Mutating a minibinder against a fungal ABM domain protein

The target was an ABM domain-containing protein from Sordariomycetes.

Target sequence: MASETPALSVHVKITVDPTKTDDFLKALRPTYEHVIAEPKNTFFELYRGTTPGVFVIVENWNADSDYMFNVQIKKDYYRPYHAALKDMLLKPVEHEIYSRMPGNEWTSVKQDS

Starting binder sequence: SDFRRKFLEDAVKKMVEILKSGNFTDEDRFNMWYFLQQYEGSDEVDEAFKEAIKEDPEAKEALADFLEKNSDFFLDLLE

Here is the predicted structure of the unmutated complex.
Amino acid sequence: MASETPALSVHVKITVDPTKTDDFLKALRPTYEHVIAEPKNTFFELYRGTTPGVFVIVENWNADSDYMFNVQIKKDYYRPYHAALKDMLLKPVEHEIYSRMPGNEWTSVKQDS
Amino acid sequence: SDFRRKFLEDAVKKMVEILKSGNFTDEDRFNMWYFLQQYEGSDEVDEAFKEAIKEDPEAKEALADFLEKNSDFFLDLLE
């Protein structure tokens, strides 16, 4: 009975006032830079939805949910982003939690030339 | 306004039901924590929680337990 390396994916759906999408991106940038510097963060990508004001973030972590709740989400660098976001949201941010498939058996990431 | 107030009230009711059940997922934990953080200091949400736990000690205890384990921000609602 052995503990495996935890591998979590958090999918975050954010719905902001469409007139505030530039402000949203500005508010997210510093938090993004802190998050990608975390040793446990292994992936971060922001997607724009087909409906104006909708964004999705996919975040992968070498961490379990307890680490996310007890350590990661409590970091102070989220505070300015969360404060700014309150004035932009049309509805609560939505989260989905997944376990990553083991190893990189189902991962393919390619760089543009 | 009235539309947003009703939406927030319904979200609070759902959250209290999940907490009382004692049976919630990691997704529920994330969504509940972020909802509380996003609406910290909102009079509308504060009043909705007060109403949802009014004369319901099971709901009040469940909310207090969640806040103690997952957030320091909201303990004032329970005092």
């Amino acid at each position: 009975m052995a503990s495996e390396t935890p591998a979590l994916s958090v999918h975050v759906k954010i719905t902001v006032d469409p007139t505030k999408t530039d402000d949203f991106l500005k508010a997210l940038r510093p938090t993004y830079e802190h998050v990608i510097a975390e040793p446990k963060n292994t992936f971060f990508e922001l997607y724009r939805g087909t409906t104006p004001g909708v964004f999705v973030i996919v975040e992968n972590w070498n961490a379990d949910s307890d680490y996310m709740f007890n350590v990661q989400i409590k970091k102070d660098y989220y505070r300015p982003y969360h404060a700014a976001l309150k004035d932009m949201l049309l509805k609560p941010v939505e989260h989905e939690i997944y376990s990553r498939m083991p190893g990189n058996e189902w991962t393919s990431v390619k760089q543009d030339s | 306004s009235d539309f947003r107030r009703k939406f927030l009230e319904d979200a609070v009711k759902k959250m209290v039901e999940i907490l009382k059940s004692g049976n919630f997922t990691d997704e529920d934990r994330f969504n509940m924590w972020y909802f509380l953080q996003q609406y910290e200091g909102s009079d509308e949400v504060d009043e909705a929680f007060k109403e949802a736990i009014k004369e319901d000690p099971e709901a009040k205890e469940a909310l207090a337990d969640f806040l103690e384990k997952n957030s320091d921000f909201f303990l004032d609602l329970l005092e």

All structures and binding effects described here were computed rather than observed.

The first variant changed the binder's E to Q at position 27, R to E at 29 and N to T at 70. After these mutations, predicted affinity was far lower. In the parent, E27 had lain against target E96 and hydrogen-bonded to the backbone of target I97, R29 had rested on target F69, and N70 had only grazed the target. The variant could not be placed reliably, so its contacts offered no explanation.

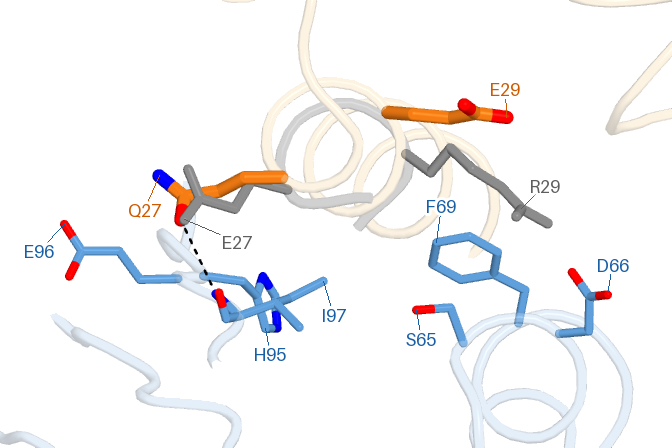
Binder positions 27 (E to Q) and 29 (R to E) near target F69, E96 and I97, with old side chains gray, new ones orange and target residues blue. In every panel, a dashed line is a polar contact in that particular model; the text follows the consensus of the predictions, so the two can differ.

The next variant combined E to K at position 27 with Q to V at 38. Predicted affinity improved. K27 gave up the backbone bond but formed a salt bridge with target E96, replacing like charges with opposite ones. Nonpolar V38 settled against target H82, L85 and K86, whereas glutamine had reached target L89 and V93. Either mutation could have helped, and both were carried forward in the new parent.

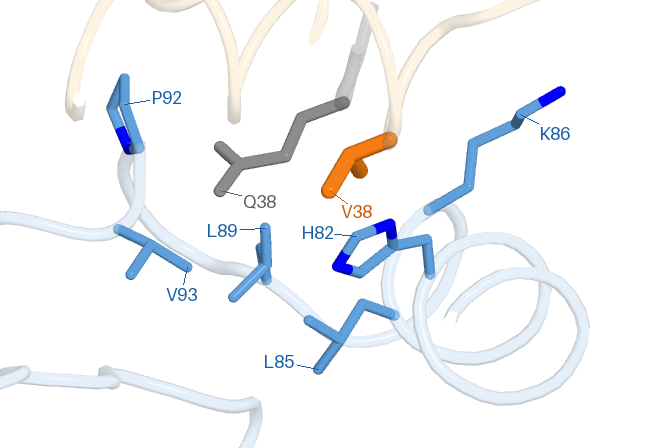
Q to V at position 38, with target H82, L85, K86, L89 and V93.

A variant with R to E at position 29 and N to H at 31 was predicted to bind far less tightly than the parent. E29 lost contact with target F69. N31 had hydrogen-bonded to both the backbone and side chain of target H95, but histidine kept only the backbone bond. Both variants containing E29 had now fared badly, perhaps through repulsion from nearby target D66, although neither isolated it.

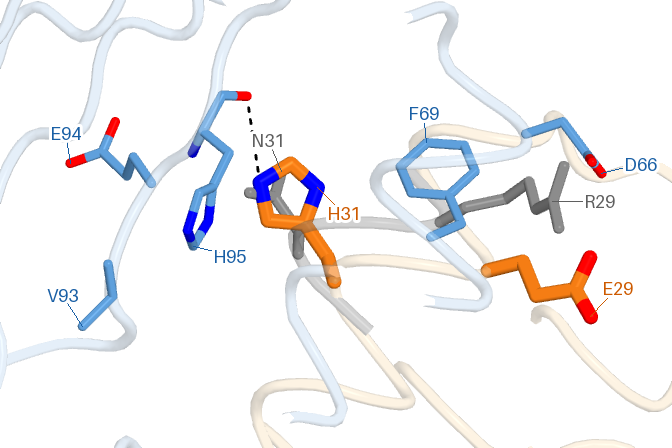
N to H at position 31 and R to E at 29, with target D66, F69 and H95.

Judged against the parent, a variant with N to S at position 31 and E to L at 40 had a far looser predicted hold. The shorter serine bonded to the side chain of target H95 but not its backbone. L40 lost glutamate's salt bridge with target R79 and its main-chain hydrogen bond to target K86. Either loss of polar contacts could have contributed.

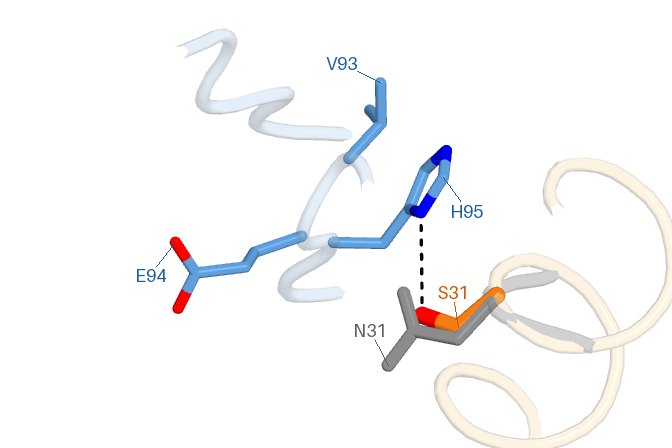
N to S at position 31, with target V93, E94 and H95.

After F to I at position 30, predicted affinity was about the same. Isoleucine still touched target F69 and H95, though no longer M68 or I97. A smaller hydrophobic side chain apparently sufficed, but the parent kept F30.

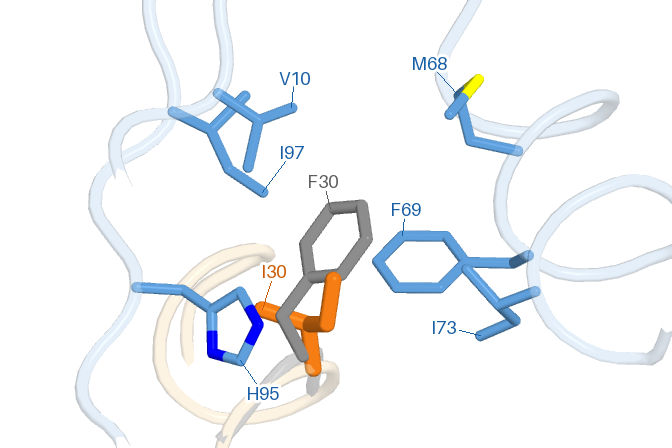
F to I at position 30, with target M68, F69, H95 and I97.

Another variant changed F to D at position 7, R to K at 29 and Q to Y at 37. Predicted affinity worsened. F7 had covered the target loop from L89 to P92, whereas aspartate only brushed target L90. K29 stayed on target F69, and Y37 added target R79 to its contact with H82. A charge beside the largely nonpolar loop may have been costly, as may the extra bulk at 37.

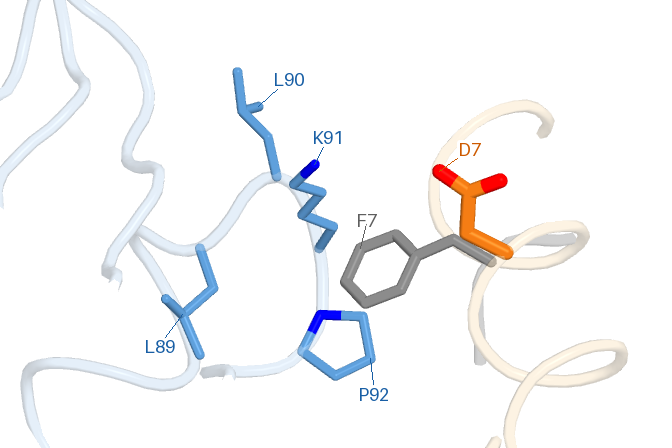
F to D at position 7, with target L89, L90, K91 and P92.

Taken alone, Y to T at position 34 was predicted to tighten binding. Tyrosine had touched target H82, L85, V93 and H95, while threonine kept only the last two. Fewer contacts did not explain the gain, though a compact side chain may have fitted more easily against this target strand. T34 joined the parent.

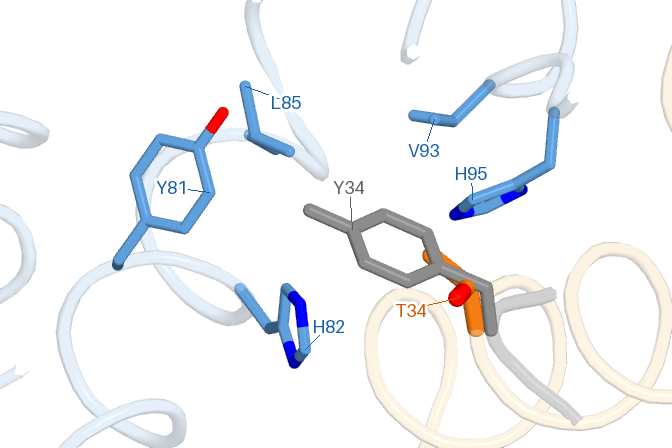
Y to T at position 34, with target H82, L85, V93 and H95.

Compared with this parent, a variant with W to Y at position 33 and E to D at 40 had a predicted hold that was neither firmer nor looser. Tyrosine lay against target I73 and K74, as tryptophan had. The shorter aspartate kept the main-chain bond to target K86 but lost the salt bridge with target R79, suggesting that this bridge was dispensable. Neither mutation was kept.

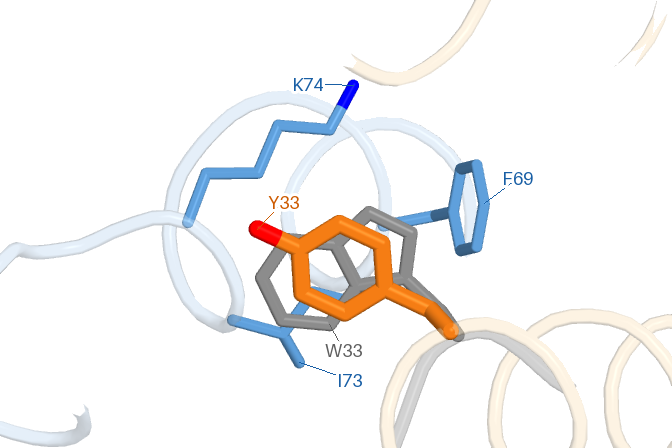
W to Y at position 33, with target F69, I73 and K74.

After D to N at position 26, K to E at 27 and F to Y at 35, predicted affinity was lower. N26 lost aspartate's hydrogen bond to target S65, while Y35 stayed on target P92. E27 regained its bond to the backbone of target I97 but again set an acid beside target E96. The result was consistent with a preference for positive charge there, without proving it.

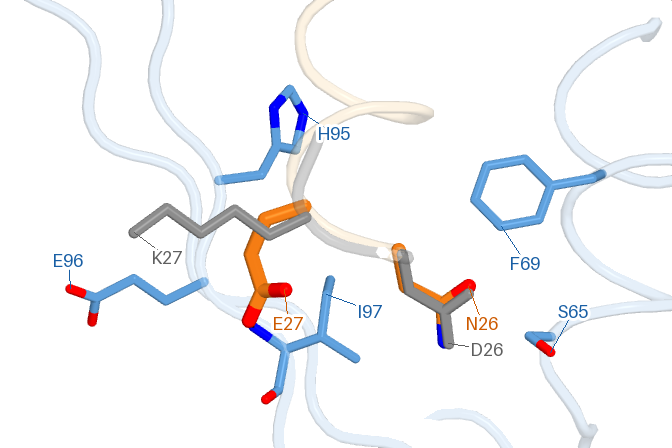
K to E at position 27 and D to N at 26, with target S65, F69, E96 and I97.

The next mutation was F to N at position 7. Predicted affinity was maintained. Asparagine traded the ring's packing against target L90, K91 and P92 for a hydrogen bond to the L90 backbone, and binder R4 lost its salt bridge with target D87. Neither ring nor bridge seemed essential, though the parent retained F7.

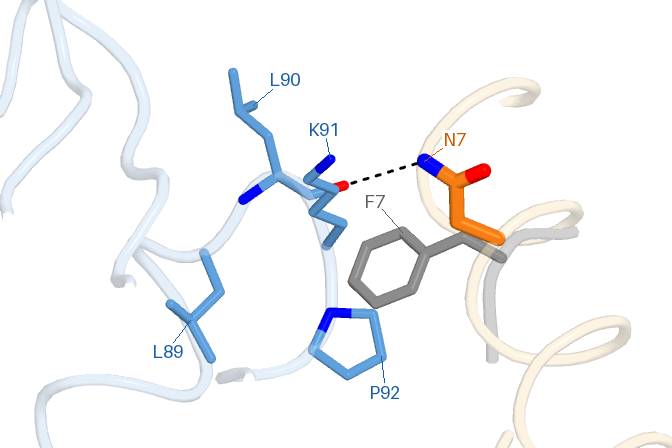
F to N at position 7, with target L90, K91 and P92.

A variant with Y to A at position 39 and S to F at 71 was expected to bind less tightly than the parent. Alanine scarcely reached target K86, on which tyrosine had rested. Position 71 made no lasting target contact with either residue. The lost packing was a plausible cause, but an effect of F71 on the binder's own loop could not be excluded.

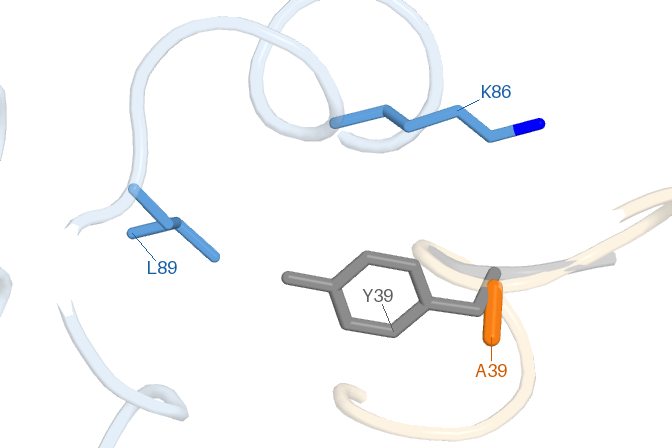
Y to A at position 39, with target K86 and L89.

Set against the parent, a variant with R to H at position 4, K to R at 27 and F to M at 30 had much the same predicted hold. H4 lost arginine's links to target K86 and D87. R27 preserved the salt bridge with target E96, and methionine still covered target F69, H95 and I97. Conserving charge at 27 and hydrophobicity at 30 seemed sufficient. The parent was unchanged.

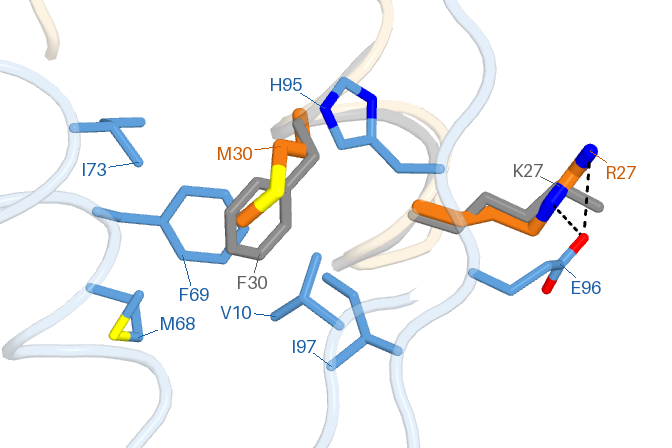
F to M at position 30 and K to R at 27, with target F69, H95, E96 and I97.

After R to M at position 4, D to N at 26 and V to A at 38, predicted affinity fell. M4 lost contact with the target, and N26 lost the bond to target S65. Alanine only skimmed the target helix where valine had fitted against H82, L85 and K86. Since losing the R4 contacts had just been tolerated, suspicion fell on the other two mutations.

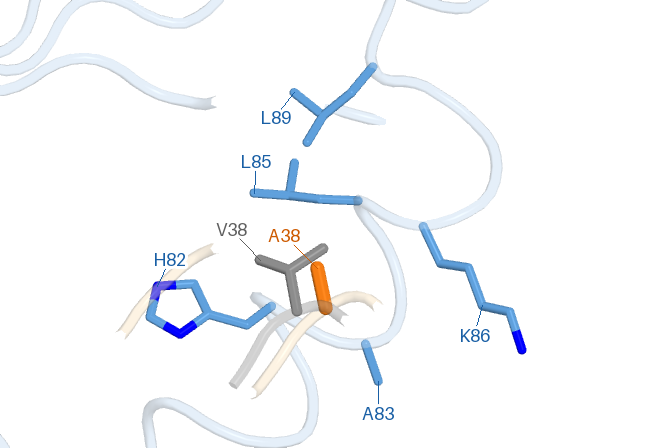
V to A at position 38, with target H82, L85 and K86.

A further variant combined F to Y at position 24, W to Y at 33 and Q to A at 37. Predicted affinity improved. Position 24 stayed clear of the target, Y33 added target F69 to its contacts with I73 and K74, and A37 touched target H82 as glutamine had. Smaller side chains may have let the helix seat better, but Y33 had earlier appeared in a neutral variant, and no single mutation could be credited. All three entered the parent.

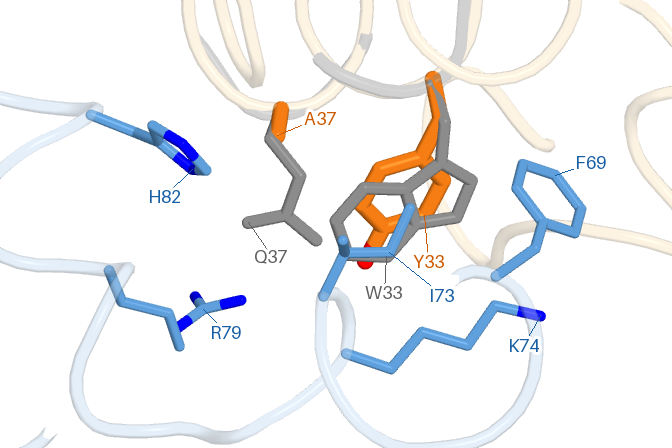
W to Y at position 33 and Q to A at 37, with target F69, I73, K74 and H82.

A variant with D to N at position 26 and F to M at 30 was predicted to bind about as tightly as this parent. This time N26 hydrogen-bonded to target S65 and also D66, while binder R29 lost its salt bridge with target D66. Methionine kept all of phenylalanine's target neighbors except I97. Position 26 thus appeared not to need a charge. Neither mutation was adopted.

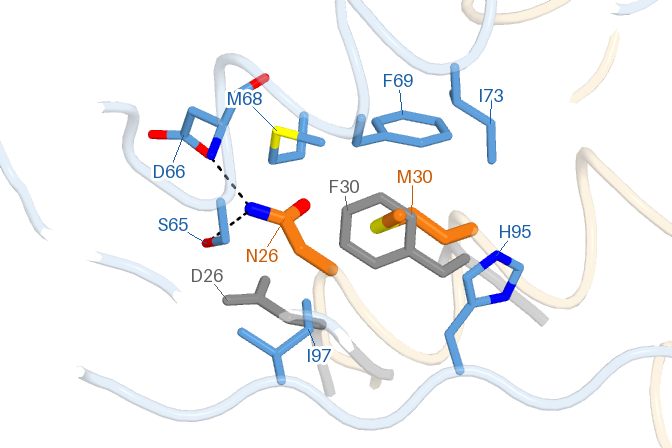
F to M at position 30 and D to N at 26, with target S65, D66, F69 and I97.

Judged against the parent, a variant with F to Y at position 7 and N to H at 31 had a looser predicted hold. Y7 kept the loop packing and added a hydrogen bond to the backbone of target L89. H31 bonded to the backbone of target V93, abandoning both bonds to target H95. Every variant replacing N31 had done worse, which suggested that its paired bonds mattered, although it was never mutated alone.

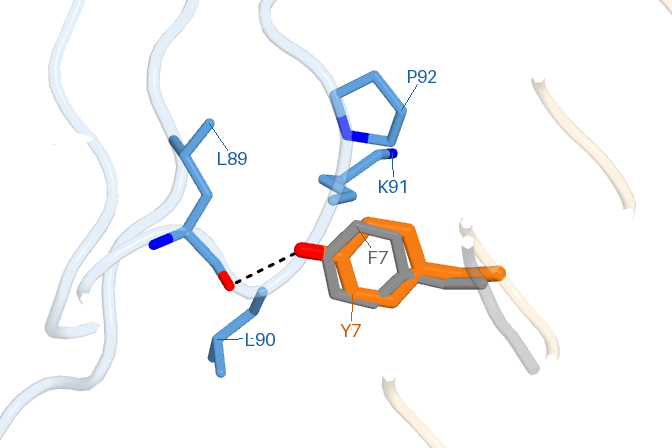
F to Y at position 7, with target L89, L90, K91 and P92.

The best design therefore carried Y24, K27, Y33, T34, A37 and V38. It was predicted to bind far better than the starting binder, with a confidently modelled interface.

Final binder sequence: SDFRRKFLEDAVKKMVEILKSGNYTDKDRFNMYTFLAVYEGSDEVDEAFKEAIKEDPEAKEALADFLEKNSDFFLDLLE

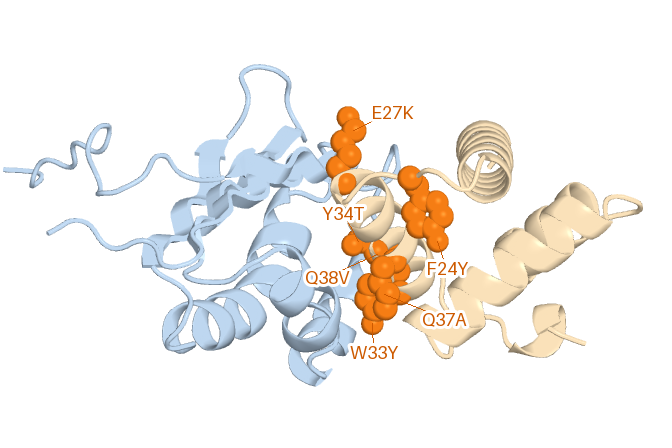
The final complex, with the target pale blue, the binder pale orange and side chains that differ from the start as orange spheres.

Overall, the predictions favored an interface carried by the binder's second helix. Its polar positions suited a hydrogen-bonding residue at 26 for target S65, a positive charge at 27 for target E96, arginine at 29 near target D66 and F69, and asparagine at 31 for target H95. Packing favored a hydrophobic residue at 30 against target F69, an aromatic at 33 against target I73 and K74, and compact threonine at 34 against target V93 and H95. Along the target helix from H82 to K86, the best design placed alanine at 37, valine at 38 and tyrosine at 39, followed by an acid at 40. Positions 4 and 7 were more forgiving. The predictions argued against acids at 7, 27 or 29, replacing N31, trimming 38 or 39 to alanine, and leucine at 40, although each of these warnings rested on variants with several mutations.